A binder at this site on a nucleotidyltransferase faced a mixed chemical problem: it had to cover nonpolar side chains while also accommodating clusters of acidic and basic ones. Burying nonpolar surface generally helps a complex form, whereas burying a charge without a partner is costly. Every structure and every verdict on binding here came from computation, not experiment.

The target sequence was: MIIQTLKDIATRLKRGGIPCMVIGGQAVAVYGRPRFTEDIDITIALTPDEAEKILRAVDESFTILPEDAQRFVRETWVLPLEHRETKVRVDIIFSITPFEREAIEKAREIEIDDVSVPYALPEYLVVQKIMTGRVKDLEDVAGIMEVQGETIDIGEIERLIKTFGAGEEGKAWRNRWKKLKKELKR

The starting binder, a nanobody, was: QVQLVESGGGLVQAGGSLRLSCAASGFTSSRIFMWWYRQAPGKEREWVAAIFIRLGLTWYADSVKGRFTISRDNAKNTVYLQMNSLKPEDTAVYYCNVWAVDSGGDTDRYWGQGTQVTVSA

This is the structural model for those sequences.
Amino acid sequence: MIIQTLKDIATRLKRGGIPCMVIGGQAVAVYGRPRFTEDIDITIALTPDEAEKILRAVDESFTILPEDAQRFVRETWVLPLEHRETKVRVDIIFSITPFEREAIEKAREIEIDDVSVPYALPEYLVVQKIMTGRVKDLEDVAGIMEVQGETIDIGEIERLIKTFGAGEEGKAWRNRWKKLKKELKR
Amino acid sequence: QVQLVESGGGLVQAGGSLRLSCAASGFTSSRIFMWWYRQAPGKEREWVAAIFIRLGLTWYADSVKGRFTISRDNAKNTVYLQMNSLKPEDTAVYYCNVWAVDSGGDTDRYWGQGTQVTVSA
């Protein structure tokens, strides 16, 4: 049911010309230690004023949960969907920041049967979770670092933190990363 | 941790009113949405009302628009569903739901245990 829904949303976003990437628990399942997750989280490269594009792309297969969806998107920058057949929740996040736009541009295509699905790169997923810093997020980072081993690019992670975390808010990110590196002996 | 506690369900005659409450705690996300869903016997669960907590913005399903009002008391971390002009077809278990979207775009959903609303003719 998750895989069917993931293939359907990826196909529809690609057909609609909407650049995107899978994030959250589904991306963690590919790169790190899997944990239970019911939902599919996807960041898209649209602004809220472009919402009609995604609404048209998904309408056939997905229930759009809010009935005033354009207002919902305009005010919140998110759009909750539910697959009509599988009932799997798909949460669409409109990209706000240069970090998110770069991540989408560099997303990795992963083949799932006959469908190519874009995923956030593991370095971007790590930085995203460092930015949020919840215990669950830092546990996900530890799992990704462990499973990826030497294939993860620590230099790229540090470049991203430096580039996008230069100000006051970035101080917390740098401190979290430093602590995590020490705990993981990396 | 995240906790949701619903109350206010019961038996009421058609045309009457009930107010449901959902007390929510343990959230640190930047975007928190609280929803009321309902599920009648043999039917799929459906949303009826939603509120974006920080800004107090609300959305309603067409079937309840004008009759139901969702509101918040941020000091008590509580959301209410005022249900007026109740009809037998409003009979269902009503669920409080929290949808938390953090700044990184990760999302989580949490459900309450549900409270029964029964509307008699």

Residues are numbered sequentially along each chain, not by an antibody scheme. Each design was made from, and compared with, the best sequence so far, called the parent sequence.

Incorporating D102P, in CDR3, was predicted to reduce affinity. The binder's Asp102 had rested against target Thr132 and formed a salt bridge with Arg134, though it also lay near the like-charged Asp137. Proline kept only the Thr132 contact. Losing the bridge, or constraining the backbone here, probably outweighed any relief from repulsion, and the replacement was dropped.

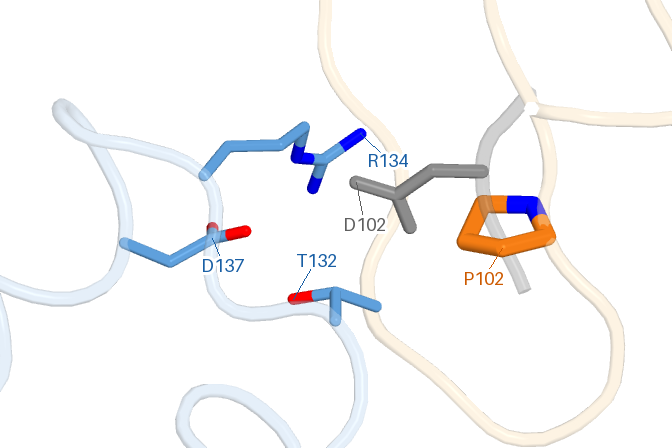
D102P beside Thr132, Arg134 and Asp137, with the old side chain gray, the new one orange and target residues blue, as in all the close-ups. In every panel, a dashed line is a polar contact in that particular model; the discussion ignores those that don't recur across predictions.

F33A, in CDR1, amounted to a large downgrade in predicted binding. The binder's Phe33 had lain against target Phe72, Thr76 and Val78, a largely nonpolar patch. With alanine, the binder could not be placed reliably, perhaps because a methyl group left that patch uncovered.

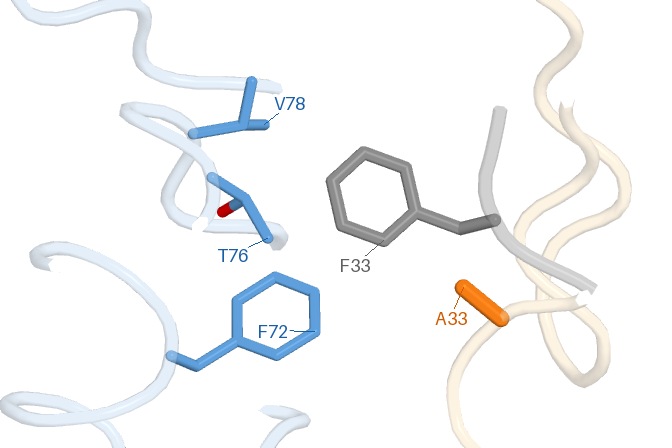
F33A with target Phe72, Thr76 and Val78.

Computationally, the binder carrying R31Q bound far less favorably than the parent sequence. Its Arg31, also in CDR1, had hydrogen-bonded to the backbone of target Thr76, and the variant had no dependable binding mode. Glutamine can donate hydrogen bonds too, so arginine's reach or charge may have mattered.

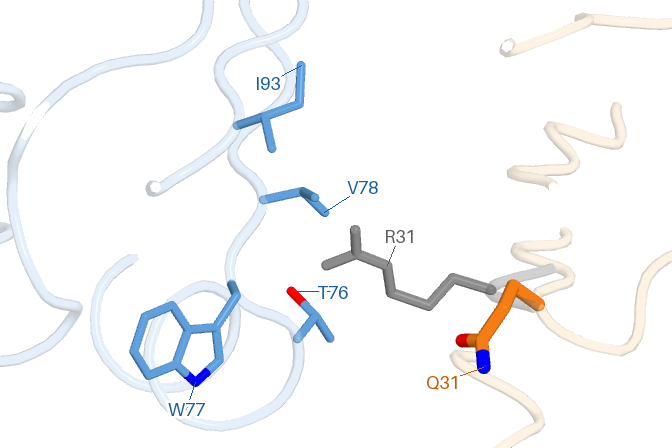
R31Q laid onto the earlier design's pose, with target Thr76, Trp77, Val78 and Ile93.

The computed effect of F33L was strongly unfavorable. Leucine preserved nonpolar character, yet the modelling found no trustworthy arrangement of the complex. Target Phe72, Thr76 and Val78 apparently needed something more specific, such as a flat ring.

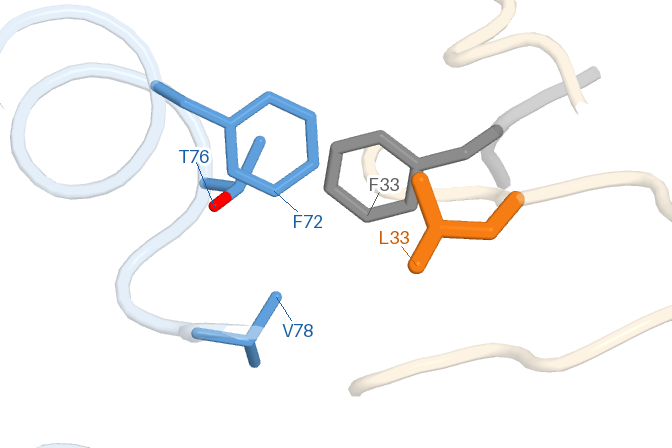
F33L with target Phe72, Thr76 and Val78.

Under V101I and D108E together, both in CDR3, predicted affinity moved upward. The binder's Val101 had grazed target Val78, and isoleucine brushed Ile93 as well. Its Asp108 had formed salt bridges with target Arg134 and Lys136. The longer glutamate paired with Arg35 and Lys136 and leaned on the lysine, despite approaching the acidic Asp137 and Asp140. Elsewhere, binder Trp47 gained a hydrogen bond to target Glu82. Neither replacement could be credited alone, and both entered the parent sequence.

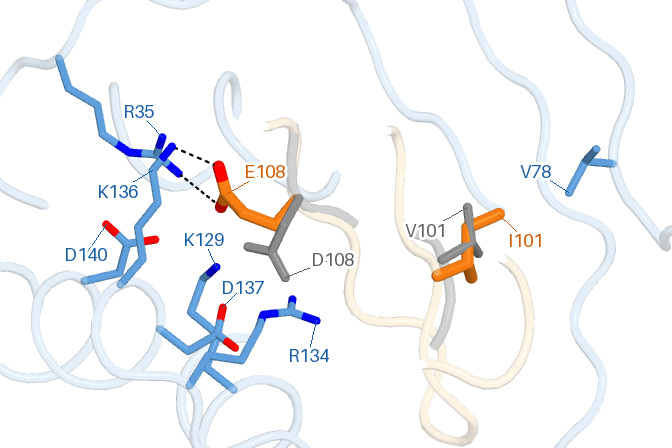
D108E and V101I, with the old binder laid onto the new pose, near target Arg35, Val78, Arg134 and Lys136.

When E108W was introduced, the modelled complex was much weaker, with no reliable placement of the binder. Tryptophan could not reproduce the glutamate's salt bridges to target Arg35 and Lys136, and its bulk may have suited this charged surface poorly. Glu108 stayed.

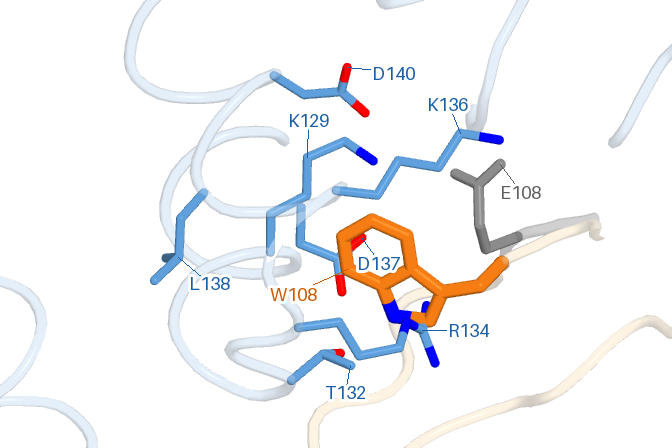
E108W laid onto the earlier design's pose, near target Arg134, Lys136, Asp137 and Asp140.

Incorporating G105L, in CDR3, was predicted to boost affinity. The binder's Gly105 had offered a backbone hydrogen bond to target Gln128. Leucine instead nestled among target Met21, Phe99, Ala103, Tyr124 and Gln128, while binder Ser103 gained a hydrogen bond to that glutamine. Filling a mostly nonpolar pocket was the likely benefit, and Leu105 was carried forward.

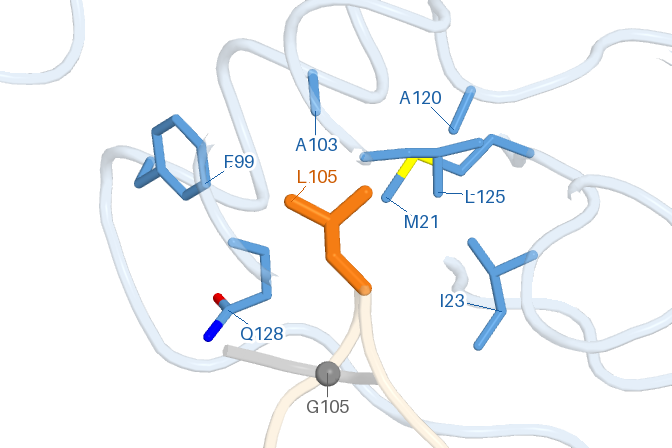
G105L, with the old binder laid onto the new pose, among target Met21, Phe99, Ala103 and Gln128.

S103G represented a steep downgrade in computed binding. The binder's Ser103 had both touched and hydrogen-bonded to target Gln128, whereas glycine only skimmed Glu100 and Gln128. Removing the side chain gave up contact and probably made the loop more flexible, raising the cost of ordering it. Serine was retained.

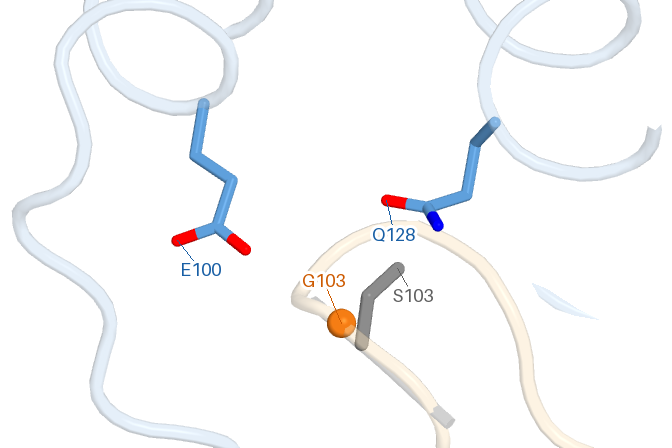
S103G with target Glu100 and Gln128.

In the computation, the binder carrying G104P bound more favorably than the parent sequence. Its Gly104 had made backbone hydrogen bonds to target Thr43 and Glu100. Proline kept the bond to Thr43 and set its ring against Thr43, Ile93 and Glu100. The added contact and a stiffer loop plausibly repaid the lost bond, and Pro104 joined the parent sequence.

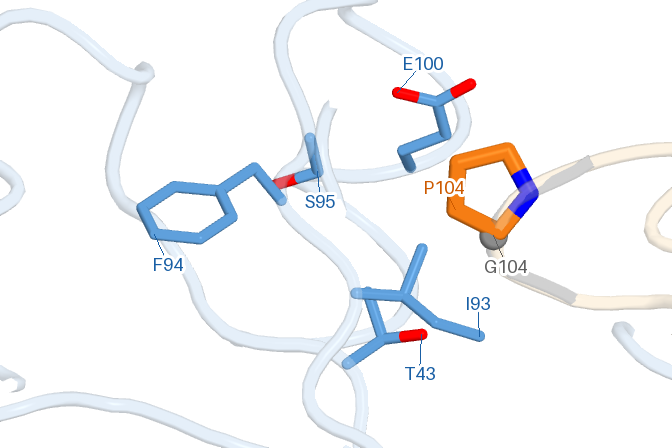
G104P with target Thr43, Ile93 and Glu100.

The predicted effect of S103K with Y110W, both in CDR3, was essentially null. Lysine gave up the serine's interactions with target Gln128, but lay along Met131 and Thr132 and formed a salt bridge with Glu169. Binder Tyr110 had only grazed target Lys136, whereas tryptophan rested on Arg134. The serine's hydrogen bond thus seemed dispensable when other contacts took its place. Neither replacement was kept.

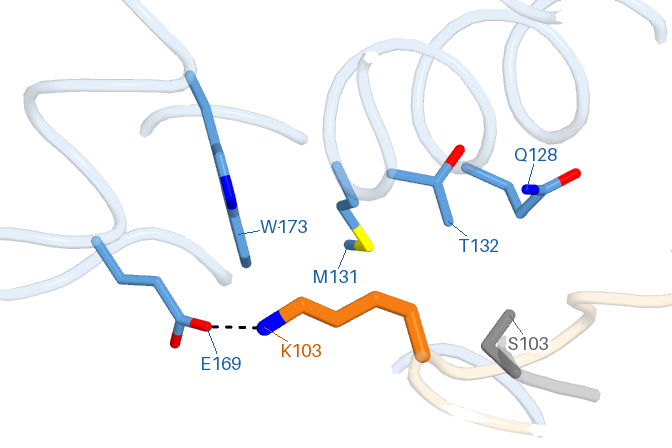
S103K with target Gln128, Met131, Thr132 and Glu169.

Under W59M, in CDR2, computed affinity hardly moved. The binder's Trp59 had covered target Leu65, Phe72 and Pro80, and methionine reached the same residues plus Pro66. A flexible nonpolar chain apparently served this patch about as well as an aromatic ring. The parent sequence kept tryptophan.

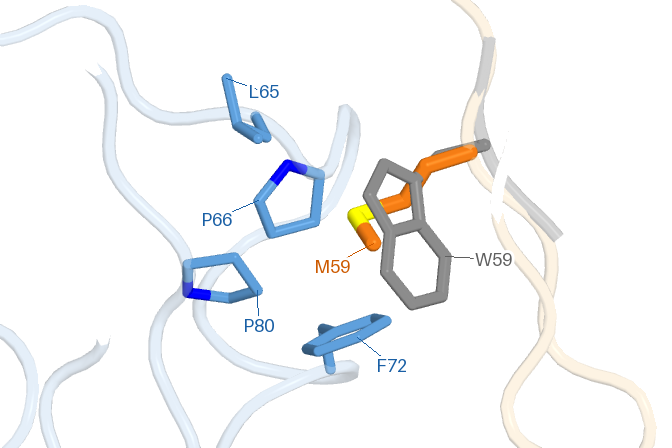
W59M with target Leu65, Pro66, Phe72 and Pro80.

With F33W introduced, the predicted complex was far weaker. Tryptophan touched target Thr76 and Val78, just as Phe33 did in the current parent sequence. Some distant contacts shifted, including loss of the hydrogen bond from binder Thr28 to target Arg134, but similar shifts had accompanied S103K with Y110W at no evident cost. The contacts therefore did not explain the result, although the larger ring may have fitted poorly.

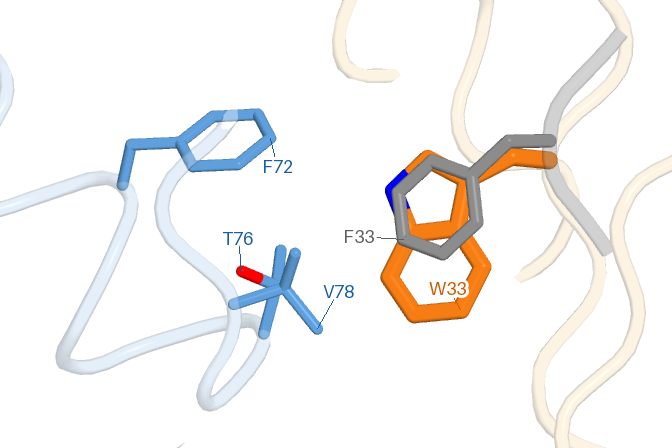
F33W with target Phe72, Thr76 and Val78.

Incorporating L57Y and E108R was predicted to reduce affinity sharply. In CDR2, Leu57 had leaned on target Glu75, and tyrosine added hydrogen bonds to Arg71 and Glu75 and contact with Phe72. Binder Glu108 had rested on target Lys136, whereas arginine formed a salt bridge with Asp137 but pressed against the like-charged Arg134. That repulsion was a plausible cause, though the two effects could not be separated. Both replacements were discarded.

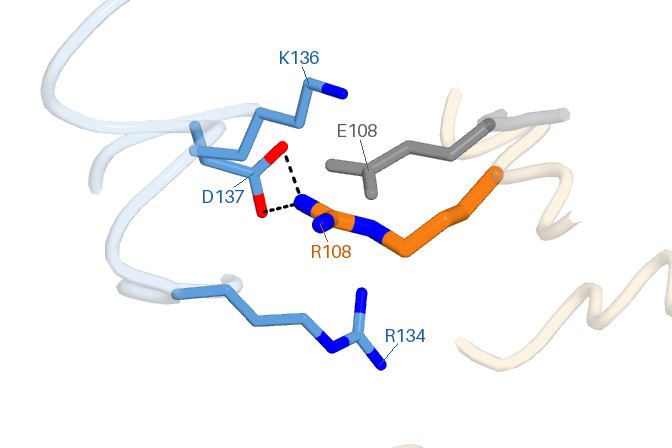
E108R with target Arg134, Lys136 and Asp137.

Y110W alone proved a neutral replacement for predicted binding. The binder again exchanged a glancing touch on target Lys136 for contact with Arg134, without apparent benefit, and tyrosine stayed. This suggested that S103K had also been roughly neutral in the earlier pair.

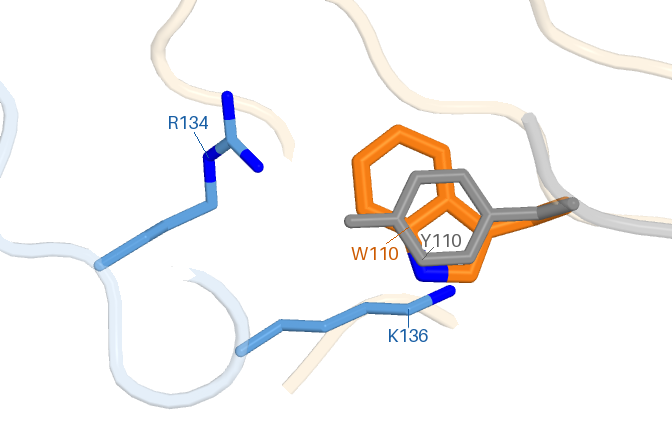
Y110W with target Arg134 and Lys136.

Computationally, the binder carrying F33T compared very unfavorably with the parent sequence. No convincing pose emerged with this small, polar side chain in place of the ring against target Thr76 and Val78. Alongside alanine, leucine and tryptophan, it pointed to a need for phenylalanine's particular size and shape.

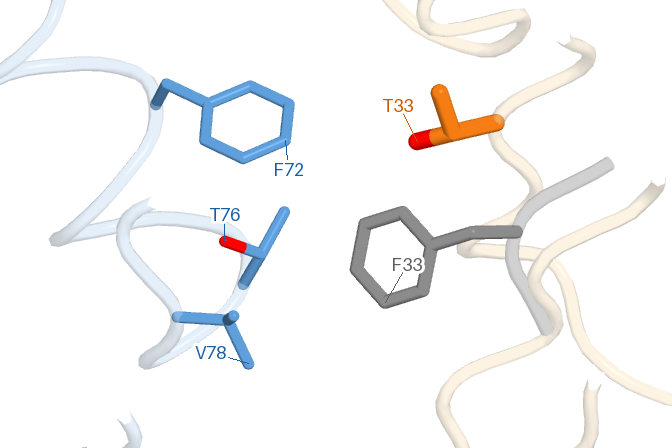
F33T with target Phe72, Thr76 and Val78.

The modelled effect of L55M, in CDR2, on binding was negligible. Leucine and methionine both lay against target Glu75, and neither could pair with its charge. The exchange seemed to offer nothing new, and leucine remained.

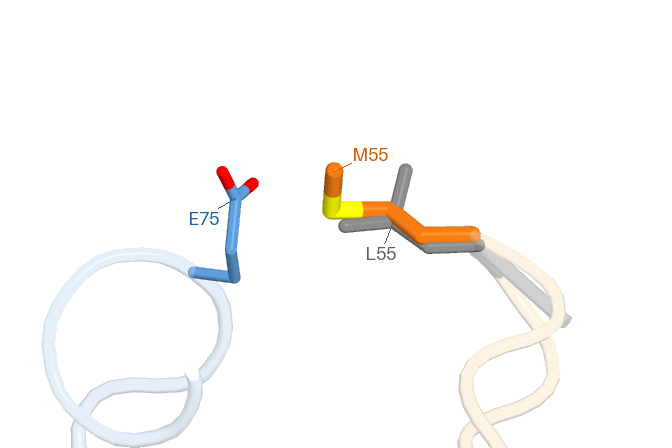
L55M with target Glu75.

Under W59L and L105R, predicted affinity fell a long way. Binder Leu59 touched target Leu65 and Pro66 but lost the tryptophan's hold on Phe72 and Pro80. Binder Arg105 left the pocket around target Met21, Phe99 and Tyr124, lying instead against Trp77 and Ile93 with a backbone hydrogen bond to Gln128. Binder Phe33 also slipped from target Thr76 and Val78 to Phe72. A charge probably suited the nonpolar pocket badly, but either replacement could have contributed, and neither was kept.

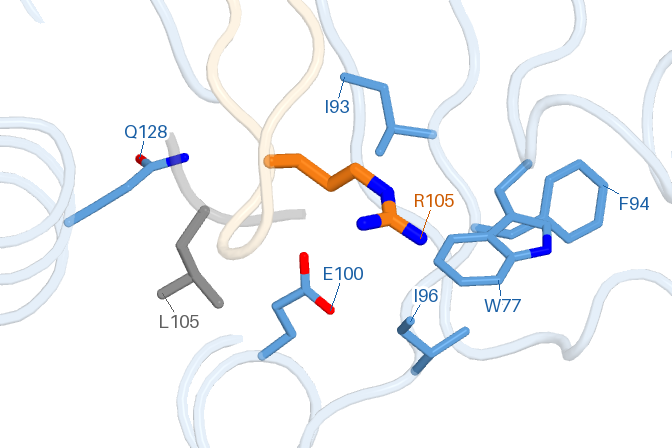
L105R, with the old binder laid onto the new pose, near target Trp77, Ile93, Glu100 and Gln128.

When D106W was introduced in CDR3, the computed complex was much weaker. The binder's Asp106 had formed a salt bridge with target Lys129 and a hydrogen bond with Thr132. Tryptophan touched more of the target, including Gly24, and hydrogen-bonded to Asp137, but forfeited both original bonds. A small acid seemingly suited this polar spot better than a large ring, even with Asp137 nearby.

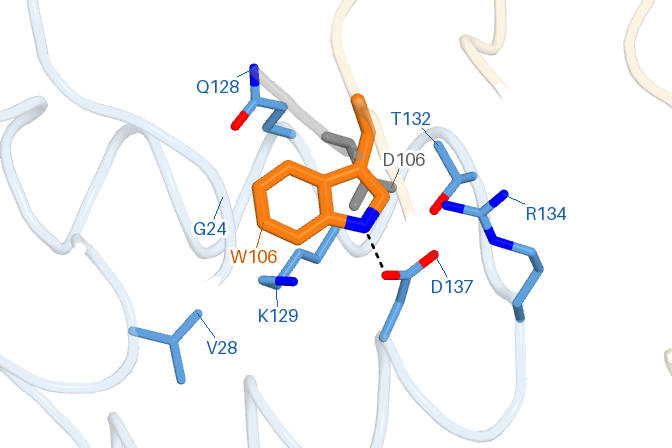
D106W with target Gly24, Gln128, Lys129, Thr132 and Asp137.

The best design overall carried V101I, G104P, L105 in place of glycine (G105L) and D108E, all in CDR3. It was predicted to bind far better than the starting nanobody, with a confidently modelled interface.

Its sequence was: QVQLVESGGGLVQAGGSLRLSCAASGFTSSRIFMWWYRQAPGKEREWVAAIFIRLGLTWYADSVKGRFTISRDNAKNTVYLQMNSLKPEDTAVYYCNVWAIDSPLDTERYWGQGTQVTVSA

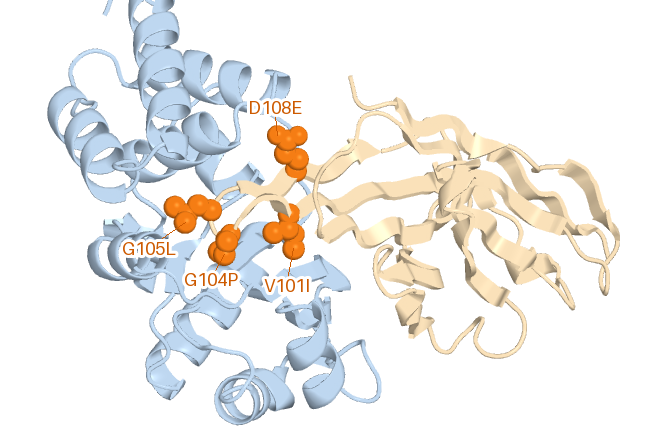
The whole final complex, with the target pale blue, the binder pale orange and the side chains that differ from the start as orange spheres.

Taken together, the predictions favored a binder with Phe33 against target Thr76 and Val78, and Arg31 reaching the Thr76 backbone. In CDR3, they favored proline at 104 against target Thr43 and Ile93, leucine at 105 in the pocket formed by Met21, Phe99 and Tyr124, and aspartate at 106 paired with Lys129. Acids at binder positions 102 and 108 also fared better than the alternatives tried, with Glu108 arriving alongside Ile101. Binder Trp99 and Arg109 met the target around Asp41 and Asp91, but were never varied.

There was latitude, though no predicted gain, for methionine at binder positions 55 and 59, tryptophan at 110 and probably lysine at 103. The predictions argued against any of the tested substitutes for Phe33, glutamine at 31, proline at 102, glycine at 103 and tryptophan at 106 or 108. With less certainty, because each came paired with another replacement, they also disfavored arginine at 105 or 108.